Biochemist: We have a nanobody designed against the bacterial phosphocarrier protein HPr, with both chains numbered sequentially.

Target: MSHKQSELSKDVFIINELGLHARSAAKIAEIAVKARDQVWITKNNDETVDAKSIIDMLTLGCSKGTKITIEIESDSDIKIFNKIVHLVENGFGE

Starting nanobody: EVQLVESGGGVVQPGGSLRLSCAASGFTIGDHIAYWYRQAAGIERELIASIRSSGTINYVDSVKGRFTISRDNSENTMYLQMNSLRAEDTGLYYCAKLVVIWYNPYTGRRHYKLVWGQGTLVTVSS

Folding the sequences together gives this model.
Amino acid sequence: MSHKQSELSKDVFIINELGLHARSAAKIAEIAVKARDQVWITKNNDETVDAKSIIDMLTLGCSKGTKITIEIESDSDIKIFNKIVHLVENGFGE
Amino acid sequence: EVQLVESGGGVVQPGGSLRLSCAASGFTIGDHIAYWYRQAAGIERELIASIRSSGTINYVDSVKGRFTISRDNSENTMYLQMNSLRAEDTGLYYCAKLVVIWYNPYTGRRHYKLVWGQGTLVTVSS
């Protein structure tokens, strides 16, 4: 009939003053490493990195106001996905 | 070597339908996550739909209920059925796949880029 539908990808904006820096990247990675499969972050210039890697996220250079896409490979990681989206939407508690 | 070729675009009235095709070569479409993006004039490309190797599909809110992504692994082709088209759906439609462009075997770190097709133009005119 129809294919399965799930929210596994979301565009969010970086809202904290320091952006995606060492502490905020570490908070993402701490959540993402618990995922079963891949977790991706894409900067809107189409650069994509593994959200489990702090260094790779820092390389993206996401400052305040940058649009990023958070995406998971497998729907088994939907809880991980939702936690990361929530973290970014709340400005990493900063 | 990885190539994606979009087709099926055209001019259609609001409320009409189009079916886009994305022919893949250099990889097996069913083994990877594959994406549909679109680009309206003066705007950056936006993700609108994806299908995973498992068959799990994601749509953005603006196309949910109107667009259906599917694939035919025997033809190595992905499709986008677009129904109830609106003027704001006008744009170039691209299919895409992530490709590893850098890999460090000692750390396991990877960087990726999207590989795109040439795009197929969809025009919804009132």

How does it sit?

Structural biologist: Every structure and binding effect here is a model's prediction, with no experiment behind it. CDR1 puts Ile33 against HPr's Trp40 and Tyr35 against its Glu71. CDR2 follows HPr's N-terminal stretch, while its Arg52 forms a salt bridge with the same Glu71. CDR3 runs from the target strand carrying Thr48 to the helix carrying Asp56.

Biochemist: With that as the baseline, what does Gly55 to Glu in CDR2 do?

Structural biologist: The mutant underperforms in silico. Gly55 only grazes HPr's His3, and with glutamate the nanobody cannot be placed reliably. So faint a contact doesn't explain the setback.

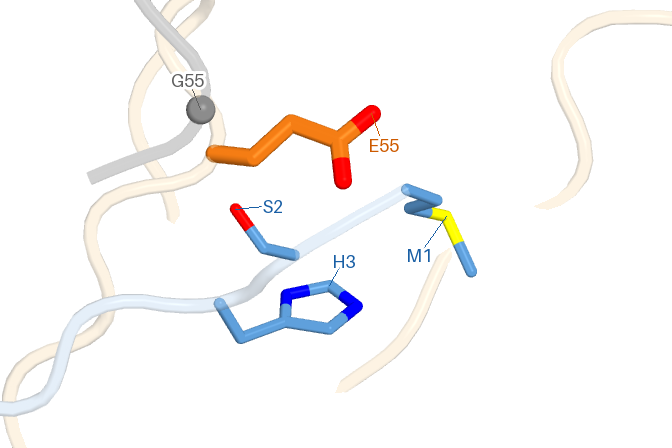
Gly55 to Glu near HPr's Met1, Ser2 and His3, with the old residue gray, the new orange and target residues blue. Each close-up shows one of several predicted models, with close polar atoms joined by dashes; the description keeps to bonds found in a majority of the models.

Biochemist: And Tyr35 to Phe in CDR1?

Structural biologist: That swap is expected to hurt. Tyr35 rests against HPr's Glu71 and hydrogen-bonds to it, whereas the mutant's position is uncertain. Phenylalanine lacks only the hydroxyl, suggesting that this bond matters.

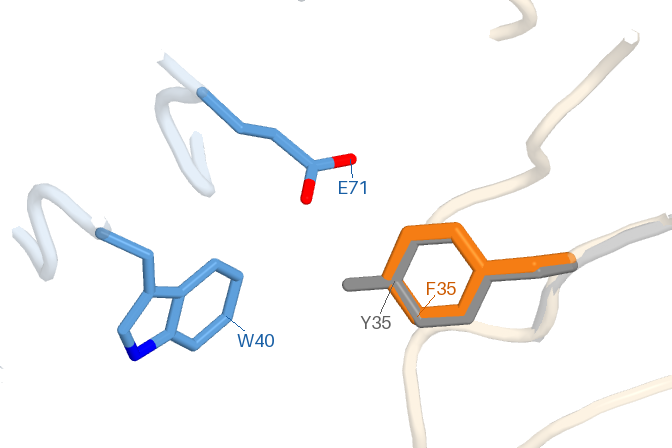
Tyr35 to Phe, overlaid on the earlier pose, with HPr's Trp40 and Glu71.

Biochemist: What about Asn58 to Asp in CDR2?

Structural biologist: It far outperforms the baseline in silico and replaces it. Asparagine hydrogen-bonds to the backbone of HPr's Leu8; aspartate bonds to the backbone of both Glu7 and Leu8 and nestles against them. A carboxylate accepts bonds from backbone amides well, which may outweigh the packing lost by the nanobody's Thr56 and Ile57.

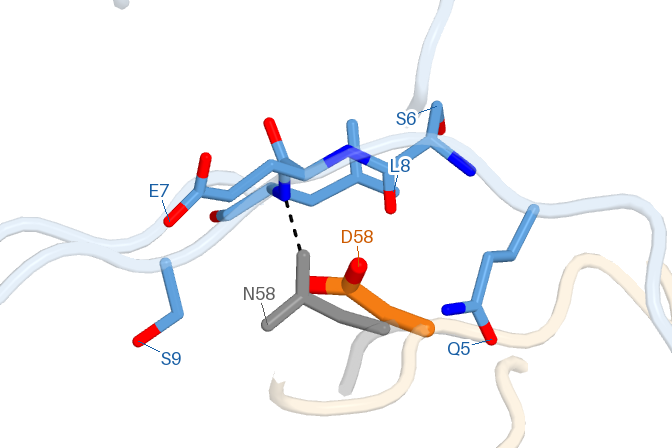
Asn58 to Asp beside HPr's Gln5 through Ser9.

Biochemist: How does Tyr112 to His in CDR3 fare?

Structural biologist: It is predicted to be very harmful. Tyr112 hydrogen-bonds to HPr's Gln38, lies against Trp40 and Thr48, and pairs backbones with Thr48. No dependable arrangement emerges with histidine, whose smaller ring perhaps cannot span that patch.

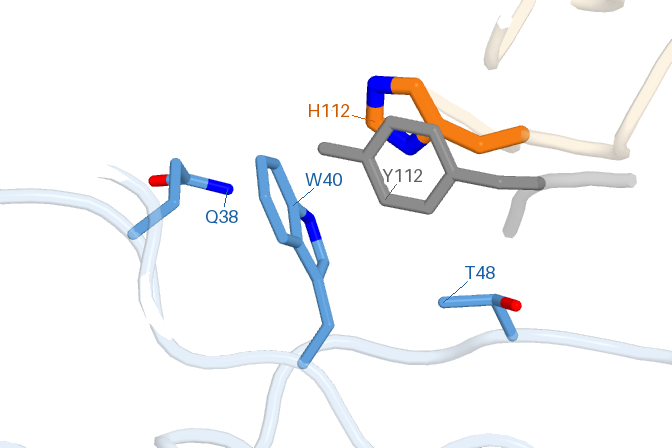
Tyr112 to His, overlaid on the earlier pose, with HPr's Gln38, Trp40 and Thr48.

Biochemist: Back in CDR2, Asp58 to Gly?

Structural biologist: This mutant underperforms badly in silico, and the model cannot settle where it sits. Glycine has no side chain to hold the backbone of HPr's Glu7 and Leu8, so it probably removes an anchor.

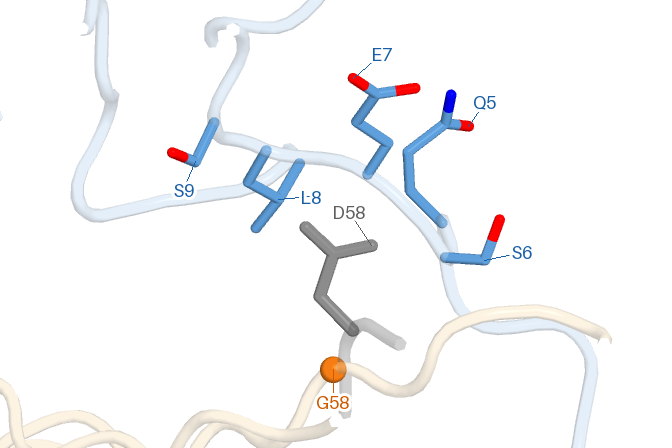
Asp58 to Gly beside HPr's Gln5 through Ser9.

Biochemist: What happens with Ile33 to Tyr in CDR1?

Structural biologist: It is expected to hurt a lot. Isoleucine leans on HPr's Trp40 and Glu73; tyrosine keeps both, hydrogen-bonds to them and reaches Glu71. Other contacts come and go, with the nanobody's Leu98 leaving Trp40 and its Arg109 leaving HPr's Ile55. The larger ring may shift the fit despite its added bonds.

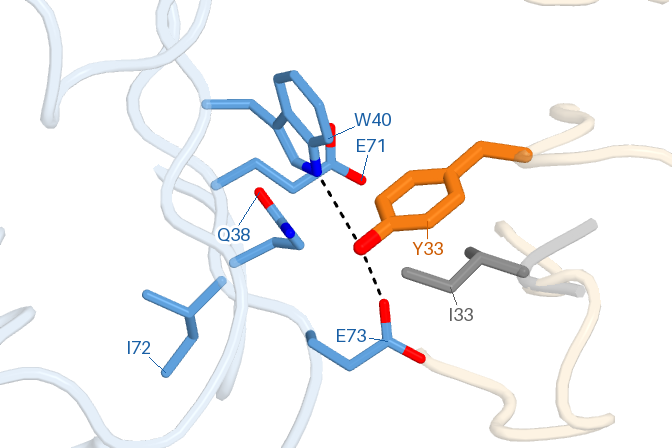
Ile33 to Tyr among HPr's Trp40, Glu71 and Glu73.

Biochemist: And Leu98 to Ser in CDR3?

Structural biologist: The prediction is that it's very harmful. Leucine covers HPr's Trp40 and Thr48, while the mutant finds no convincing placement. Small, polar serine probably cannot replace that nonpolar packing.

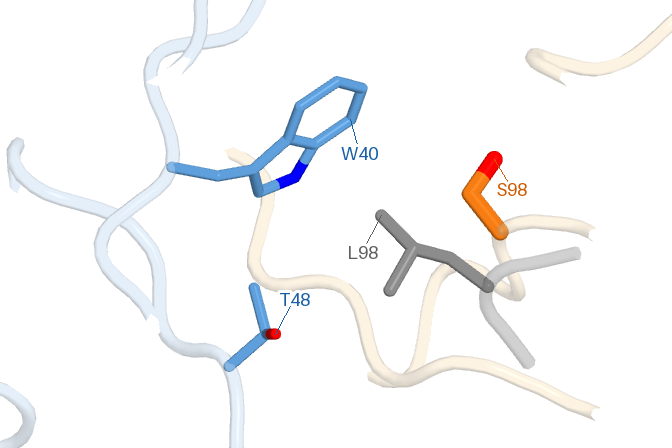
Leu98 to Ser, overlaid on the earlier pose, with HPr's Trp40 and Thr48.

Biochemist: Further along CDR3, Leu114 to Asn?

Structural biologist: This swap is expected to help and joins the baseline. Leucine makes no lasting target contact, and asparagine merely brushes HPr's Asp46. The nanobody's Asp61 gains a backbone hydrogen bond with HPr's Gln5, so the benefit may be indirect.

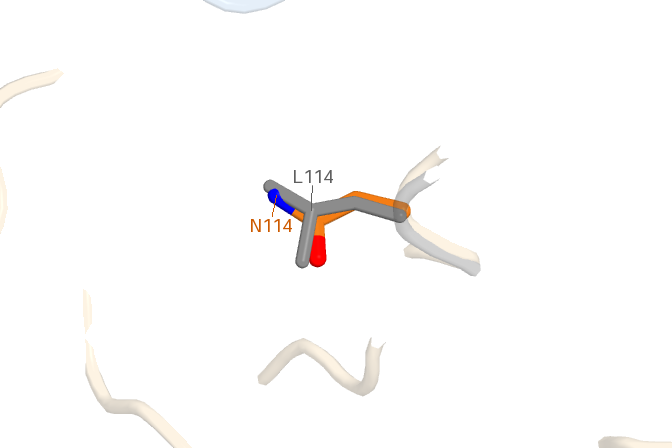
Leu114 to Asn, with no target residue close enough to draw.

Biochemist: What about Arg109 to Lys in the same loop?

Structural biologist: In silico, it underperforms by a wide margin. Arginine lies against HPr's Ile55 and forms a salt bridge with its Asp56; lysine instead hydrogen-bonds to its Thr59. Positive charge alone apparently cannot replace arginine's broad, flat tip.

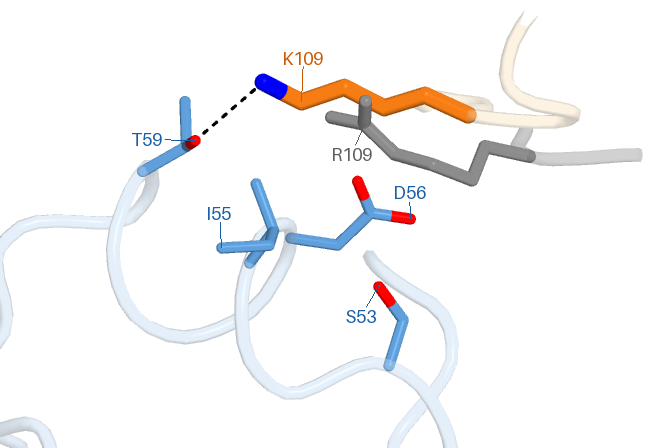
Arg109 to Lys near HPr's Ile55, Asp56 and Thr59.

Biochemist: And its neighbor, Arg110 to Pro?

Structural biologist: That is predicted to be very helpful, making it the new baseline. Arginine only skims HPr's Val49, Asp50 and Asp56, and proline its Thr48. However, the nanobody's Asn104 and Thr107 now hydrogen-bond to Asp56, and Thr107 meets HPr's Ile55. Arg109 gives up Ile55 and its Asp56 salt bridge, and the nanobody's Asp61 loses its backbone bond. Proline restricts the backbone, which may favor this rearranged CDR3.

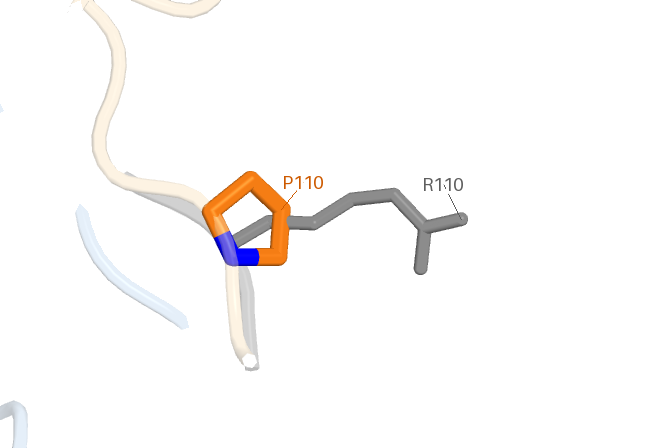
Arg110 to Pro, with no target residue close enough to draw.

Biochemist: How about His111 to Arg, also in CDR3?

Structural biologist: It is expected to hurt. Histidine hydrogen-bonds to HPr's Glu47 and Asp56. Arginine forms a salt bridge with Glu47 and bonds to the target's Thr59 and Asp56 backbone, but the nanobody's Thr107 loses its helix packing. The longer side chain may unsettle the loop.

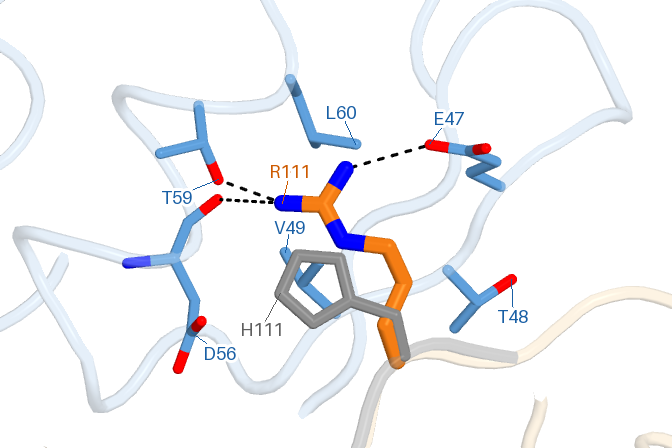
His111 to Arg among HPr's Glu47, Val49, Asp56 and Thr59.

Biochemist: Returning to CDR1, Tyr35 to Met?

Structural biologist: The mutant underperforms heavily in silico. Methionine hardly reaches HPr's Glu71, which tyrosine both touches and hydrogen-bonds. Together with phenylalanine, this suggests a need for a hydroxyl held out on a rigid ring.

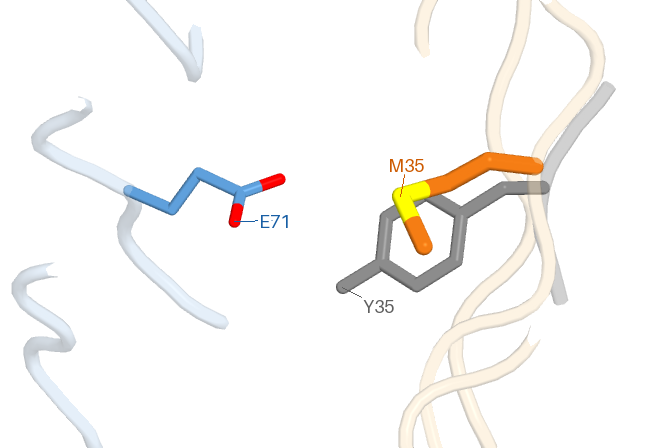
Tyr35 to Met beside HPr's Glu71.

Biochemist: What does Arg109 to Tyr do in CDR3?

Structural biologist: It is predicted to be harmless, with no real gain, so arginine stays. In this baseline Arg109 lies against HPr's Asp50, Ser53 and Asp56, with a salt bridge to Asp50. Tyrosine keeps only the Asp50 and Ser53 packing, so a flat surface may now suffice without charge.

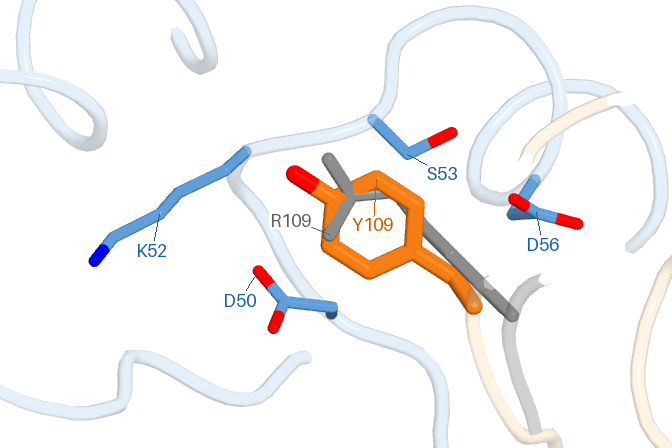
Arg109 to Tyr near HPr's Asp50, Ser53 and Asp56.

Biochemist: And nearby, Thr107 to Tyr?

Structural biologist: That is expected to hurt considerably. Threonine touches HPr's Ile55 and Asp56 and hydrogen-bonds to the latter; tyrosine retains only Ile55. Its hydroxyl probably sits too far out to make the bond.

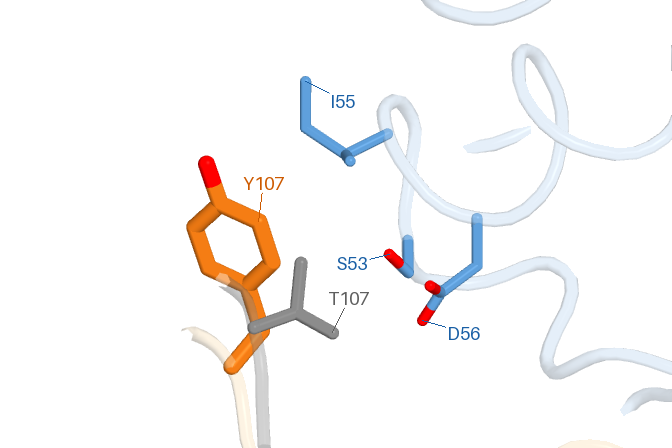
Thr107 to Tyr beside HPr's Ser53, Ile55 and Asp56.

Biochemist: What about Arg52 to His in CDR2?

Structural biologist: It underperforms the baseline in silico. Histidine still hydrogen-bonds to HPr's Glu73 but loses arginine's other target contacts: the Glu71 salt bridge, Leu8 packing and Ile72 backbone bond. Reach and charge probably both matter.

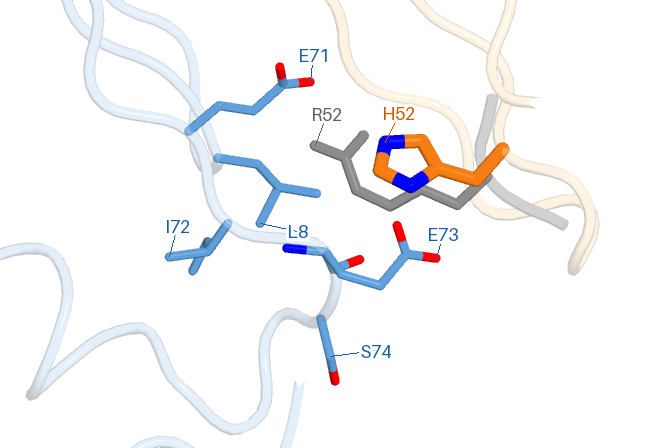
Arg52 to His among HPr's Leu8, Glu71, Ile72 and Glu73.

Biochemist: In CDR3, Leu98 to Pro?

Structural biologist: This swap is predicted to be harmful. Leucine now rests on HPr's Thr48, while proline holds no stable contact, and the nanobody's Ile33 leaves HPr's Trp40. Proline may be too compact to fill the space.

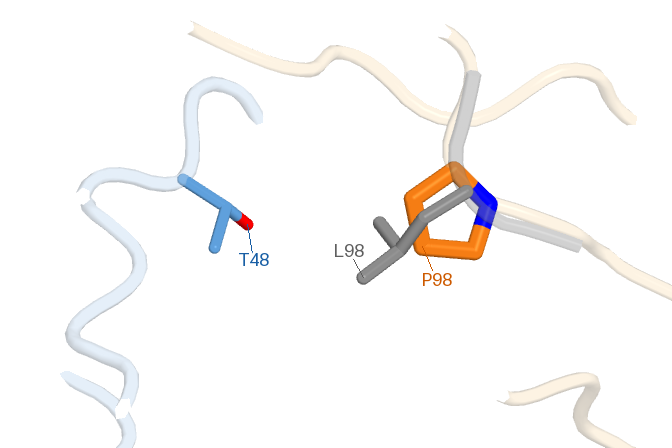
Leu98 to Pro near HPr's Thr48.

Biochemist: And Leu98 to Asn?

Structural biologist: It is expected to hurt greatly. Asparagine also loses HPr's Thr48 without finding another partner. As with serine and proline, the likely problem is the absence of a projecting nonpolar side chain.

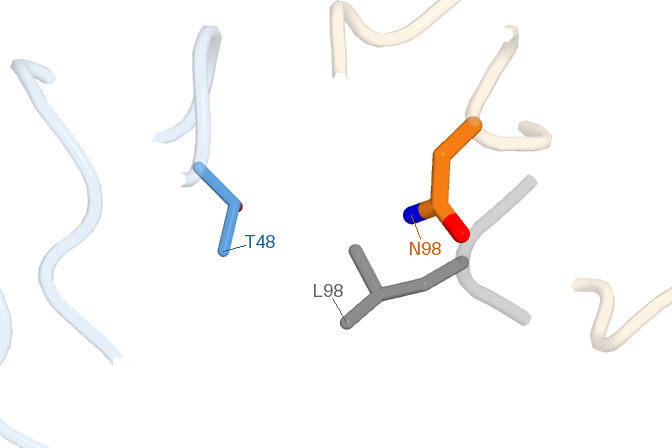
Leu98 to Asn near HPr's Thr48.

Biochemist: How does Thr107 to His in CDR3 fare?

Structural biologist: It underperforms sharply in silico. Histidine just grazes HPr's Ser53 and Ile55, and threonine's bond to the target's Asp56 disappears. Like tyrosine, the ring seems poorly shaped for this spot on the helix.

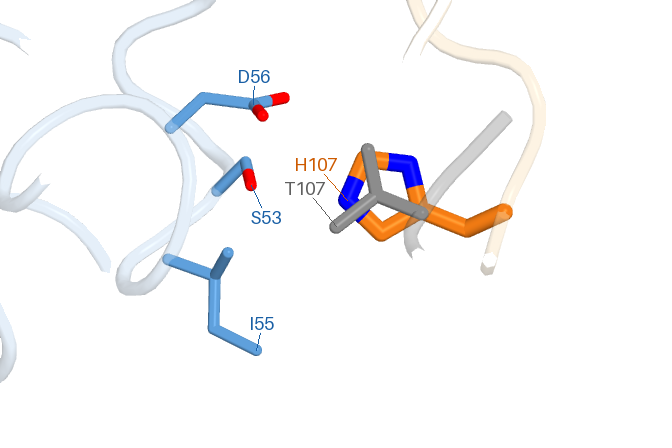
Thr107 to His beside HPr's Ser53, Ile55 and Asp56.

Biochemist: Which design comes out best overall?

Structural biologist: The one combining Asn58 to Asp, Leu114 to Asn and Arg110 to Pro. It far outperforms the start in silico, with a confidently predicted interface.

Its sequence: EVQLVESGGGVVQPGGSLRLSCAASGFTIGDHIAYWYRQAAGIERELIASIRSSGTIDYVDSVKGRFTISRDNSENTMYLQMNSLRAEDTGLYYCAKLVVIWYNPYTGRPHYKNVWGQGTLVTVSS

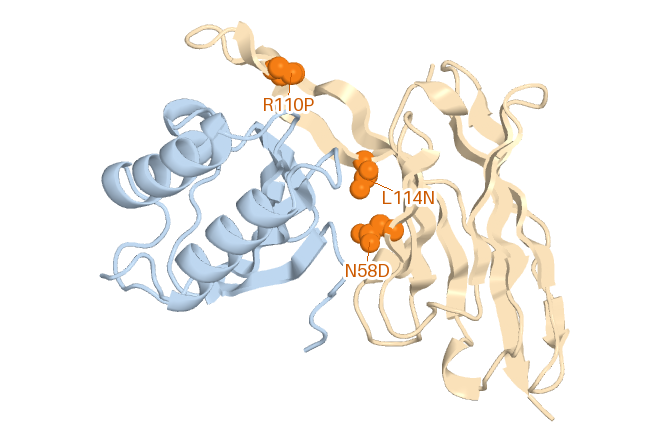
The final complex, with HPr pale blue, the nanobody pale orange and its changed side chains, Asp58, Pro110 and Asn114, as orange spheres.

Biochemist: So what does this target want from a binder?

Structural biologist: The predictions favor well-placed partners for HPr's acidic residues. The nanobody offers Tyr35's hydroxyl and Arg52's charge to Glu71, Lys113 to Asp46, and hydrogen bonds from Asn104, Thr107 and His111 to Asp56. Its Asp58 carboxylate holds the target's N-terminal backbone, while its nonpolar Ile33 and Leu98 and aromatic Tyr112 cover HPr's Trp40 and Thr48.

In CDR3, Pro110 and Asn114 are favored despite little direct contact, and with Pro110 present, position 109 accepts arginine or tyrosine. The predictions argue against glutamate at binder position 55, glycine at 58, tyrosine at 33, rings at 107, histidine at 52 or 112, and polar residues or proline at 98. They also warn against mild-looking swaps such as Tyr35 to Phe, Arg109 to Lys and His111 to Arg, where exact shape and bonding appear to matter more than chemical resemblance.